Designing a minibinder against a Parasutterella thioesterase

The target is the Tol-pal system-associated acyl-CoA thioesterase from Parasutterella, or possibly one domain of it.

Target sequence: MTEAYFDLPVRVYYEDTDCARVVYYANYLKFMERARTEWLRALGWSQEELYQRHRIVFVVAEAKVRYIRPAHLDDELIVRARISDCRRASFCFTQEILRAGEKLASGEIRCGVLNADTFRPTAMPEEMSAKFKELLIS

The starting design is a 73-residue minibinder: GEIVTFVYALLIDGKLYEVIAEALKDEEEDEYYAPEVYVSVSVKNVSPKVKEKIKNFLKKKLGPKLEIEFKDR

Here is the predicted structure of the unmutated complex.
């Protein structure tokens, strides 16, 4: 059966590269965030609308990202996201960064759903929760 | 060793902090503790009191013998 996932193509630009130092992997985190954001938009949720209408913001509450091998300037990457868990006030992604099918990085990212004014956990909209749970099953 | 990045969101005294910890795992010892952890904080001018709270949180999450070095941004 077809798994429910989202792929975002990302071209590695000069600004994304760093001198060959293993300590600077922040750019992979940025690529993964873009993929999550674009998937939510494709599903019908803009983060600005959630903020204005629902008083909700998302944060990365906890993440673990493993780096396997480096990306190079001008690589075309596929940044893949799957929804791997859905709770009342959080949801989790399993993500990969691929180059021509080869895995460069993987991660588990738990996003917290917070009240925009207090930064305390709050429930996501019911229709959003229902959609995320459908994507877990499919 | 293996390089792993941990990210946490911490609410401290009404402010939200993004904590980025990069760790090296010692594969031969099954990683008893990370020998070096870099903490990146999303807000300037992090007070020593806030640094101590972040340090204590990271030790609970990643191990009590963690060596923590803050990288101000």
């Amino acid at each position: 059966m077809t798994e429910a996932y989202f792929d975002l193509p990302v071209r590695v630009y000069y600004e994304d590269t760093d001198c060959a130092r293993v300590v600077y992997y922040a750019n992979y985190l940025k690529f993964m965030e873009r993929a999550r954001t674009e998937w939510l938009r494709a599903l019908g949720w803009s983060q600005e609308e959630l903020y204005q209408r629902h008083r909700i913001v998302f944060v990365v509450a906890e993440a673990k990202v493993r780096y396997i091998r480096p990306a190079h300037l001008d690589d075309e990457l596929i940044v893949r996201a799957r929804i791997s868990d859905c709770r009342r006030a959080s949801f989790c992604f399993t993500q990969e960064i691929l180059r021509a099918g080869e895995k460069l990085a993987s991660g588990e990212i738990r996003c917290g759903v917070l009240n925009a004014d207090t930064f305390r956990p709050t429930a996501m909209p019911e229709e959003m929760s229902a959609k995320f749970k459908e994507l877990l099953i499919s | 060793g293996e390089i792993v990045t941990f990210v946490y969101a911490l609410l401290i005294d009404g402010k939200l902090y993004e904590v980025i910890a990069e760790a090296l795992k010692d594969e031969e010892e099954d990683e008893y503790y990370a020998p070096e952890v870099y903490v990146s904080v999303s807000v300037k001018n992090v007070s020593p009191k806030v640094k101590e709270k972040i340090k204590n949180f990271l030790k609970k999450k990643l191990g009590p013998k963690l060596e923590i070095e803050f990288k101000d941004r």

The site is an exposed strand edge, target V59 to Y67, with target Y25 and L29 on neighbouring helical structure and target F119 on a loop. The binder's first strand pairs with this edge through the backbones of T5, V7 and A9. Its I3 and V7 side chains meet a largely hydrophobic surface, while V4, F6 and Y8, on the opposite face, lie against the target's K64 and E62.

All structures and effects on binding here are computational predictions, with nothing measured. Every replacement is made in the binder, on the current lead, which is initially the starting design.

Mutant 1 carries T5→A and K25→E. T5 makes a backbone hydrogen bond to target V65, and K25 has no lasting target contact. The mutant scores above the starting design and becomes the current lead. A5 keeps the backbone bond and rests against target Y67, while E25 forms salt bridges with target K64 and R66. Binder E22 also gains a hydrogen bond to that tyrosine. A small nonpolar side chain by the ring and an acid facing basic residues both make sense, and either could be responsible.

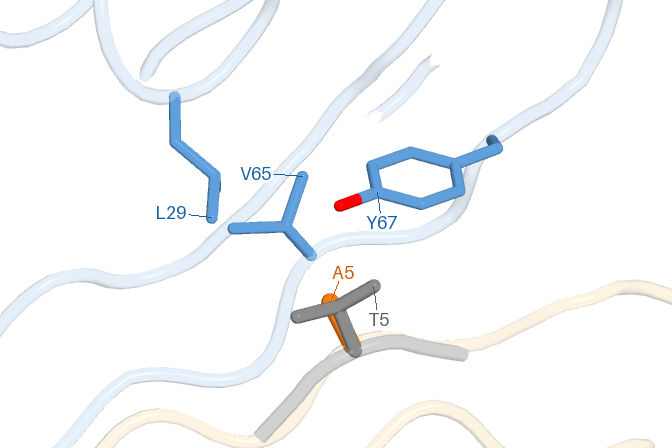
T5→A near target L29, V65 and Y67, with the old side chain gray, the new one orange and the target's residues blue. Dashes in these pictures mark polar contacts in a single prediction; a bond that most other predictions lack is treated as absent in the text.

Mutant 2 combines E2→L and L16→F. E2 has a salt bridge with target R66, and L16 leans on target F119. It ranks worse than the current lead. L2 only grazes the target. F16 still meets target F119, but binder L11 loses that contact, and binder A9 loses its hold on target V59 and V60. The larger ring may disturb this end of the interface, although the lost salt bridge could also contribute.

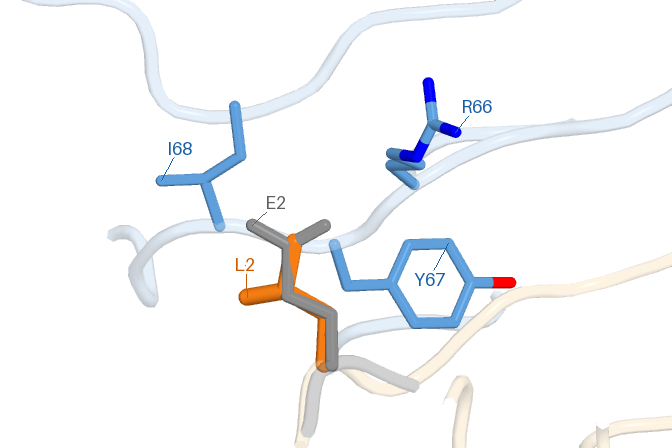
E2→L with target R66, Y67 and I68.

Mutant 3 makes Y8→A and G14→S. Y8 lies against target E62, and G14, in a loop, just brushes target F119. The result ranks far worse, and the binder can no longer be placed reliably. Removing the ring may strip useful packing from the paired strand, or the loop may need the backbone freedom of glycine.

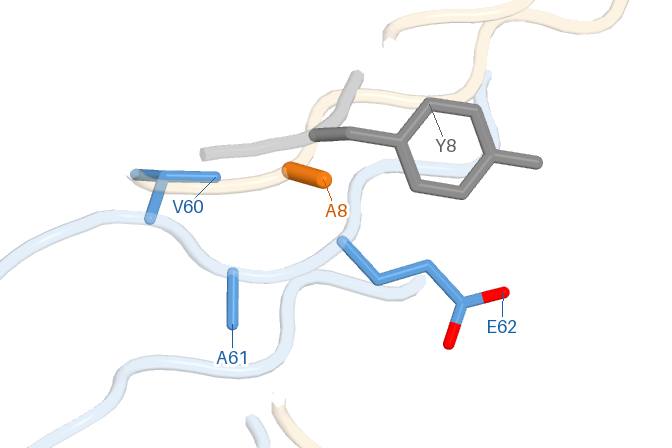
Y8→A with target V60, A61 and E62.

Mutant 4 has V4→A, A5→S and K61→R. V4 touches target K64, A5 sits against target Y67 while pairing with target V65, and the binder's helical K61 forms a salt bridge with target E62. This one scores far below the current lead, with no dependable binding arrangement. Arginine preserves the charge, so my suspicion falls on the strand: alanine supports it less well than valine, and serine adds polarity beside an aromatic ring.

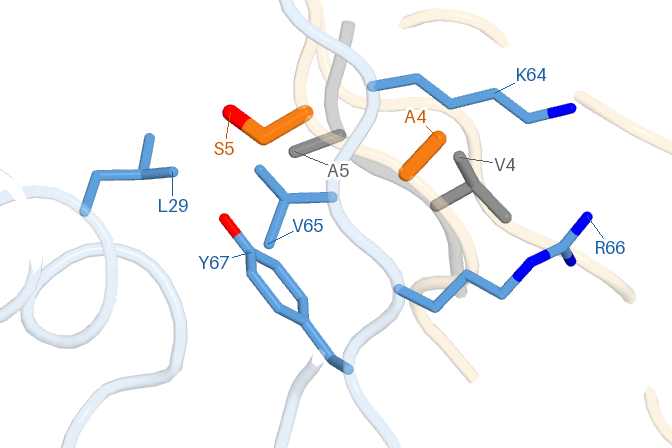
V4→A and A5→S laid onto the earlier design's pose, with target L29, K64, V65, R66 and Y67.

Mutant 5 pairs F6→K with D26→S. F6 covers the side chain of target K64, whereas D26 is a loop residue without a steady contact. The pair ranks far worse. K6 still lies along target K64, S26 makes no regular contact, and binder E22 loses its hydrogen bond to target Y67. An aromatic ring is a good partner for lysine, and a second positive charge there is probably repulsive.

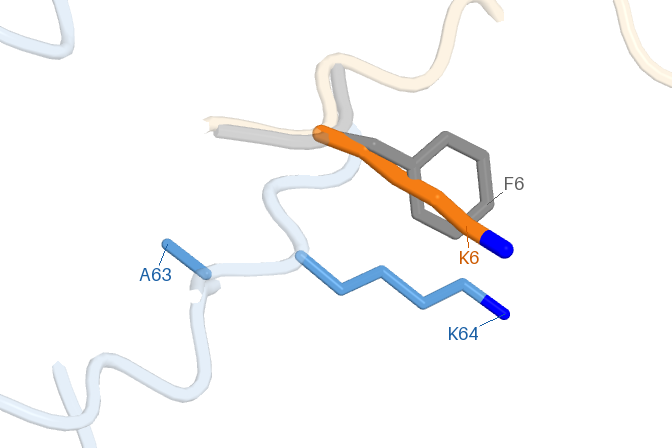
F6→K with target A63 and K64.

Mutant 6 introduces V7→W and Y8→F. V7 fits among target L29, V60 and A63 and pairs with the backbone of the last, while Y8 contacts target E62. The mutant falls far below the current lead, and its position on the target is uncertain. Tryptophan is probably too large for the space valine fills and could force the strands apart, though the missing tyrosine hydroxyl may matter too.

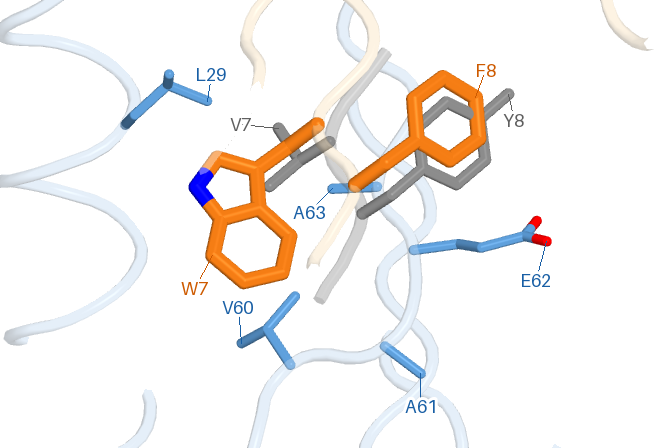
V7→W and Y8→F with target L29, V60, A61, E62 and A63.

Mutant 7 carries L16→N and E22→Q. L16 contacts target F119, and E22 both lies against and hydrogen-bonds to target Y67. It ranks far worse and yields no trustworthy model of the complex. Asparagine is a poor substitute for leucine beside a phenyl ring, which seems the likelier cause, but the effect of glutamine cannot be separated out.

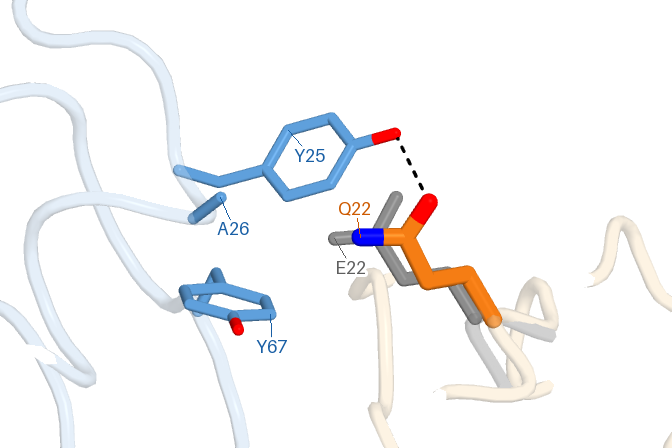
E22→Q with target Y25, A26 and Y67.

Mutant 8 makes V7→T and L16→T. The valine occupies the patch formed by target L29, V60 and A63, and the leucine meets target F119. The design scores far below the current lead, without a convincing placement. Threonine has nearly the shape of valine, so any penalty at position 7 probably comes from burying a hydroxyl. At position 16 it is both shorter and more polar than leucine.

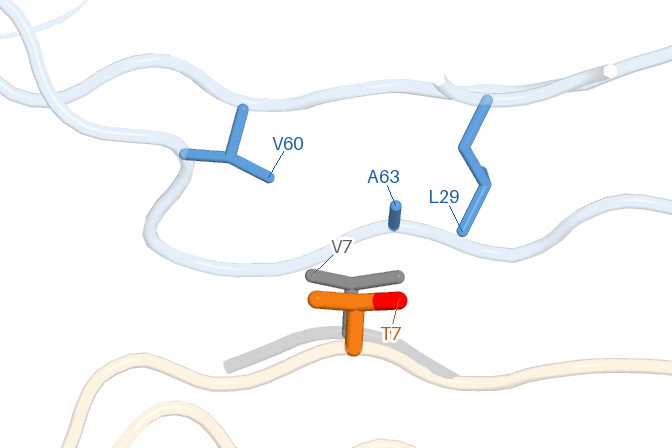
V7→T with target L29, V60 and A63.

Mutant 9 combines V4→L and E22→D. V4 rests on target K64, and E22 reaches target Y67 with a hydrogen bond. Conservative as the replacements look, the mutant ranks far worse. L4 touches target K64 and R66, while the shorter D22 hardly reaches the tyrosine. Binder E25 loses its salt bridge to target R66, and binder A9 its backbone bond to target V60. Leucine may crowd the arginine, and aspartate may leave a charge with no good partner.

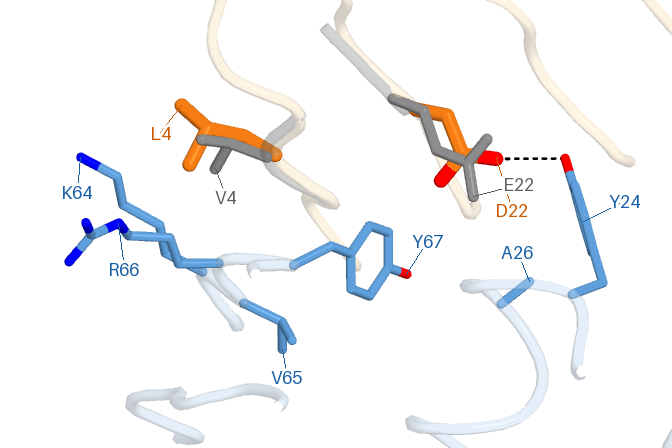
V4→L and E22→D with target Y24, A26, K64, V65, R66 and Y67.

Mutant 10 has E29→T and V41→S, both at loop positions with no persistent target contact. It scores above the current lead and takes its place, so both replacements are carried forward. Neither new side chain engages the target, and the contacts do not explain the gain.

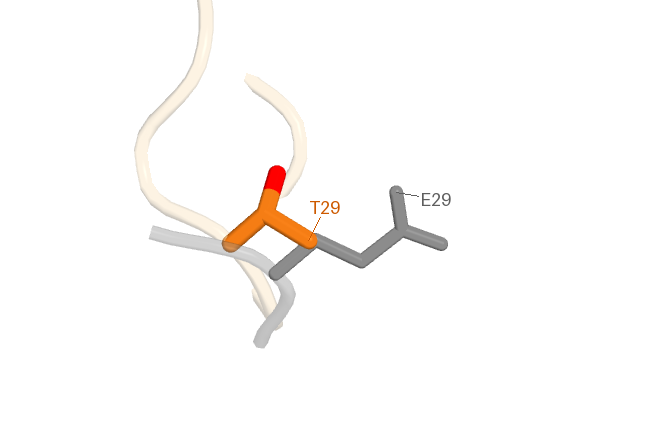
E29→T, with no target residue near enough to be drawn.

Mutant 11 brings together E2→N, E22→I and P35→A. E2 forms a salt bridge with target R66, E22 hydrogen-bonds to target Y67, and P35, in the third strand, has no steady contact. The mutant ranks better and becomes the current lead. I22 now lies against target Y25, and binder A5 gains contact with target L29. N2 only skims target R66, and binder Y32 loses a hydrogen bond to target K64, so these polar contacts are dispensable in this combination. Isoleucine plausibly extends the hydrophobic surface, and removing proline may regularize the binder's sheet, but the credit cannot be divided.

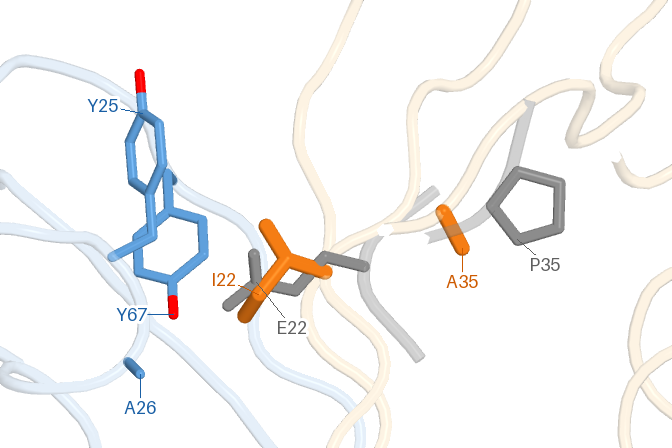
E22→I and P35→A with target Y25, A26 and Y67.

Mutant 12 makes A5→E and A9→S. A5 nestles against target L29 and Y67, while A9 touches target V59 and pairs with the backbone of target V60 and A61. It scores far below the current lead. E5 keeps its backbone bond but loses the side-chain packing. S9 retains alanine's contacts and adds a hydrogen bond to the backbone of target V60. The likelier problem is a carboxylate in a tight nonpolar space, which the added bond evidently does not offset.

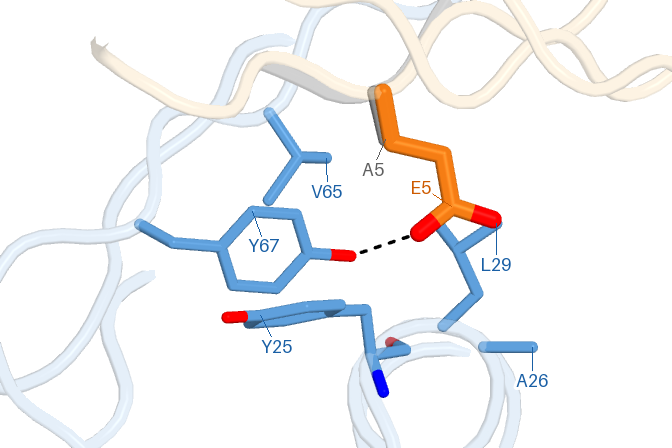
A5→E with target Y25, A26, L29, V65 and Y67.

Mutant 13 carries G1→S and E18→Q, at the amino terminus and in the second strand. Neither original residue holds a target contact. The mutant ranks about level with the current lead, which stays. The new side chains also remain uninvolved, and the loss of the backbone bond between binder A9 and target V60 carries no evident cost.

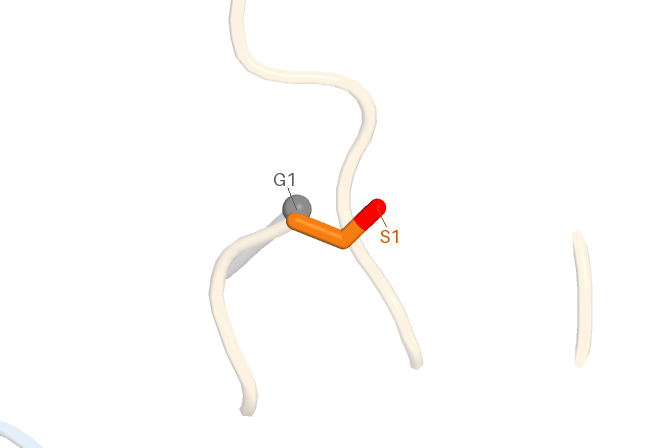
G1→S, with no target residue within drawing range.

Mutant 14 pairs A5→S with F6→M. A5 contacts target L29 and Y67, and F6 lies over target K64. The pair ranks far worse, and the contacts alone do not show why. S5 keeps the packing and adds a hydrogen bond to target Y67, and M6 still touches target K64. Binder I22 even gains contact with target Y24, and binder Y32 recovers its bond to target K64. Perhaps the hydroxyl is costly to bury, or flexible methionine covers the lysine less well than a flat ring.

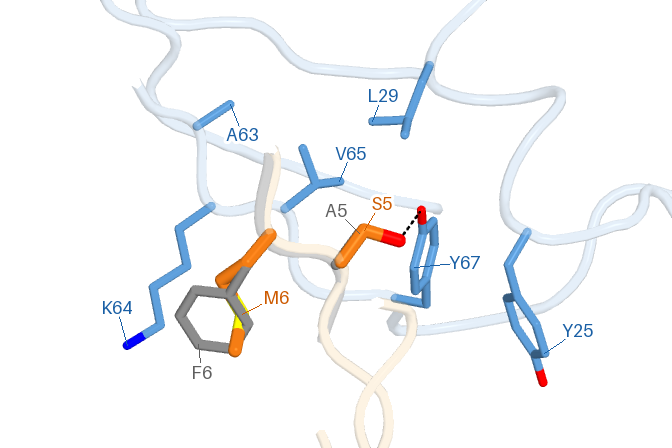
A5→S and F6→M with target Y25, L29, A63, K64, V65 and Y67.

Mutant 15 introduces E36→D and E67→K in the binder's third and fourth strands, where neither glutamate has a regular target contact. The ranking is essentially unchanged, and the current lead is kept. Neither new residue picks up a contact, which probably explains why even a charge reversal is tolerated.

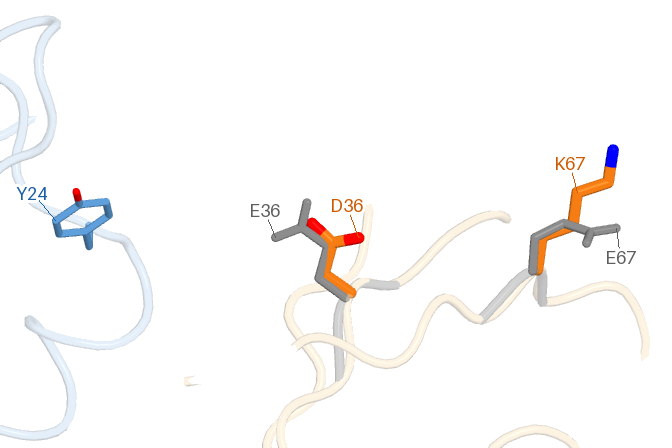
E36→D and E67→K with target Y24.

Mutant 16 makes Y38→F and S40→E, at third-strand positions that do not steadily touch the target. It scores about the same as the current lead and is not adopted. F38 now meets target Y24, while E40 finds no partner. This peripheral aromatic contact seems to add little, unless the glutamate masks a benefit.

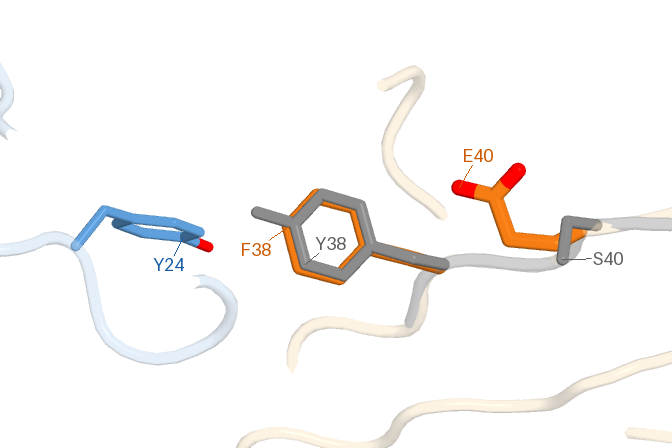
Y38→F and S40→E with target Y24.

Mutant 17 recombines G1→S, E18→Q and E36→D, all at positions lacking stable target contacts. It ranks neither better nor worse, so the current lead stands. The new residues form no lasting contacts. Binder V7 loses touch with target L29, and binder A9 with target V59 and V60, which suggests that individual contacts can vary between models without changing the ranking.

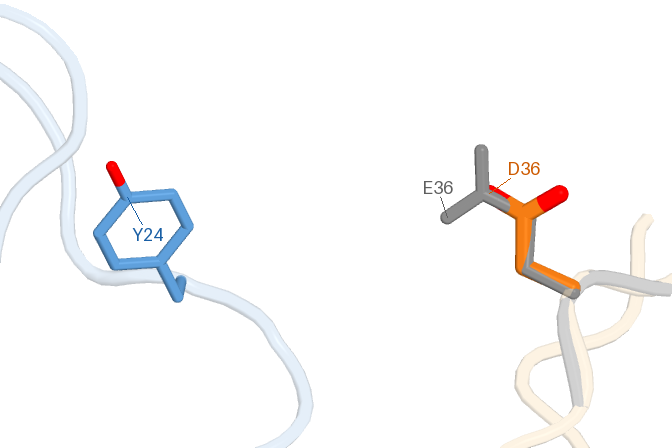
E36→D with target Y24.

The best design overall is mutant 11, which carries E2→N, T5→A, E22→I, K25→E, E29→T, P35→A and V41→S. It ranks far better than the starting design, and its interface is predicted with confidence.

Final sequence: GNIVAFVYALLIDGKLYEVIAIALEDEETDEYYAAEVYVSSSVKNVSPKVKEKIKNFLKKKLGPKLEIEFKDR

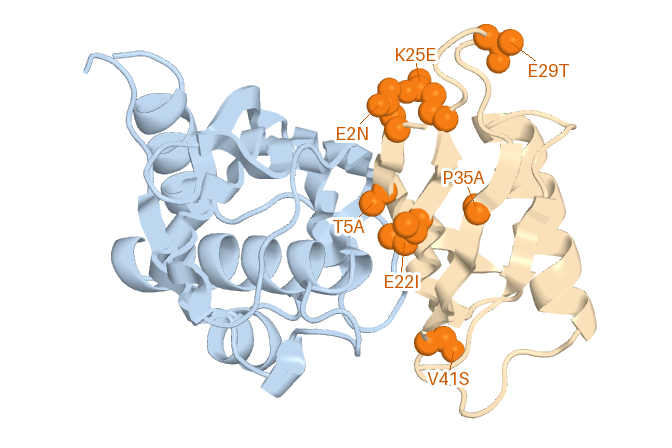
The whole final complex, with the target pale blue, the binder pale orange and side chains that differ from the start as orange spheres.

The predictions favor a binder that extends the target's sheet, with binder positions 3, 5, 7 and 9 pairing along target Y67 to V60. Since every mutant changes several residues, the preferences at single positions are inferences. The face toward target Y25, L29 and Y67 appears to want closely fitted nonpolar side chains: isoleucine at binder position 3, alanine at 5 and valine at 7, backed by I20 and I22 from the second strand. Binder A9 meets target V59, and binder L11 and L16 cover target F119.

On the other face, the predictions favor binder V4 and the aromatic F6 and Y8 against target R66, K64 and E62, with an acid at binder position 25 to meet the arginine. They disfavor designs with polar side chains at binder positions 5, 7 or 16, extra bulk at 7 or 16, a resized side chain at 4, or a positive charge at 6. An added hydrogen bond does not by itself improve predicted binding, whereas the best-ranked design preserves the strand pairing and keeps its buried face nonpolar.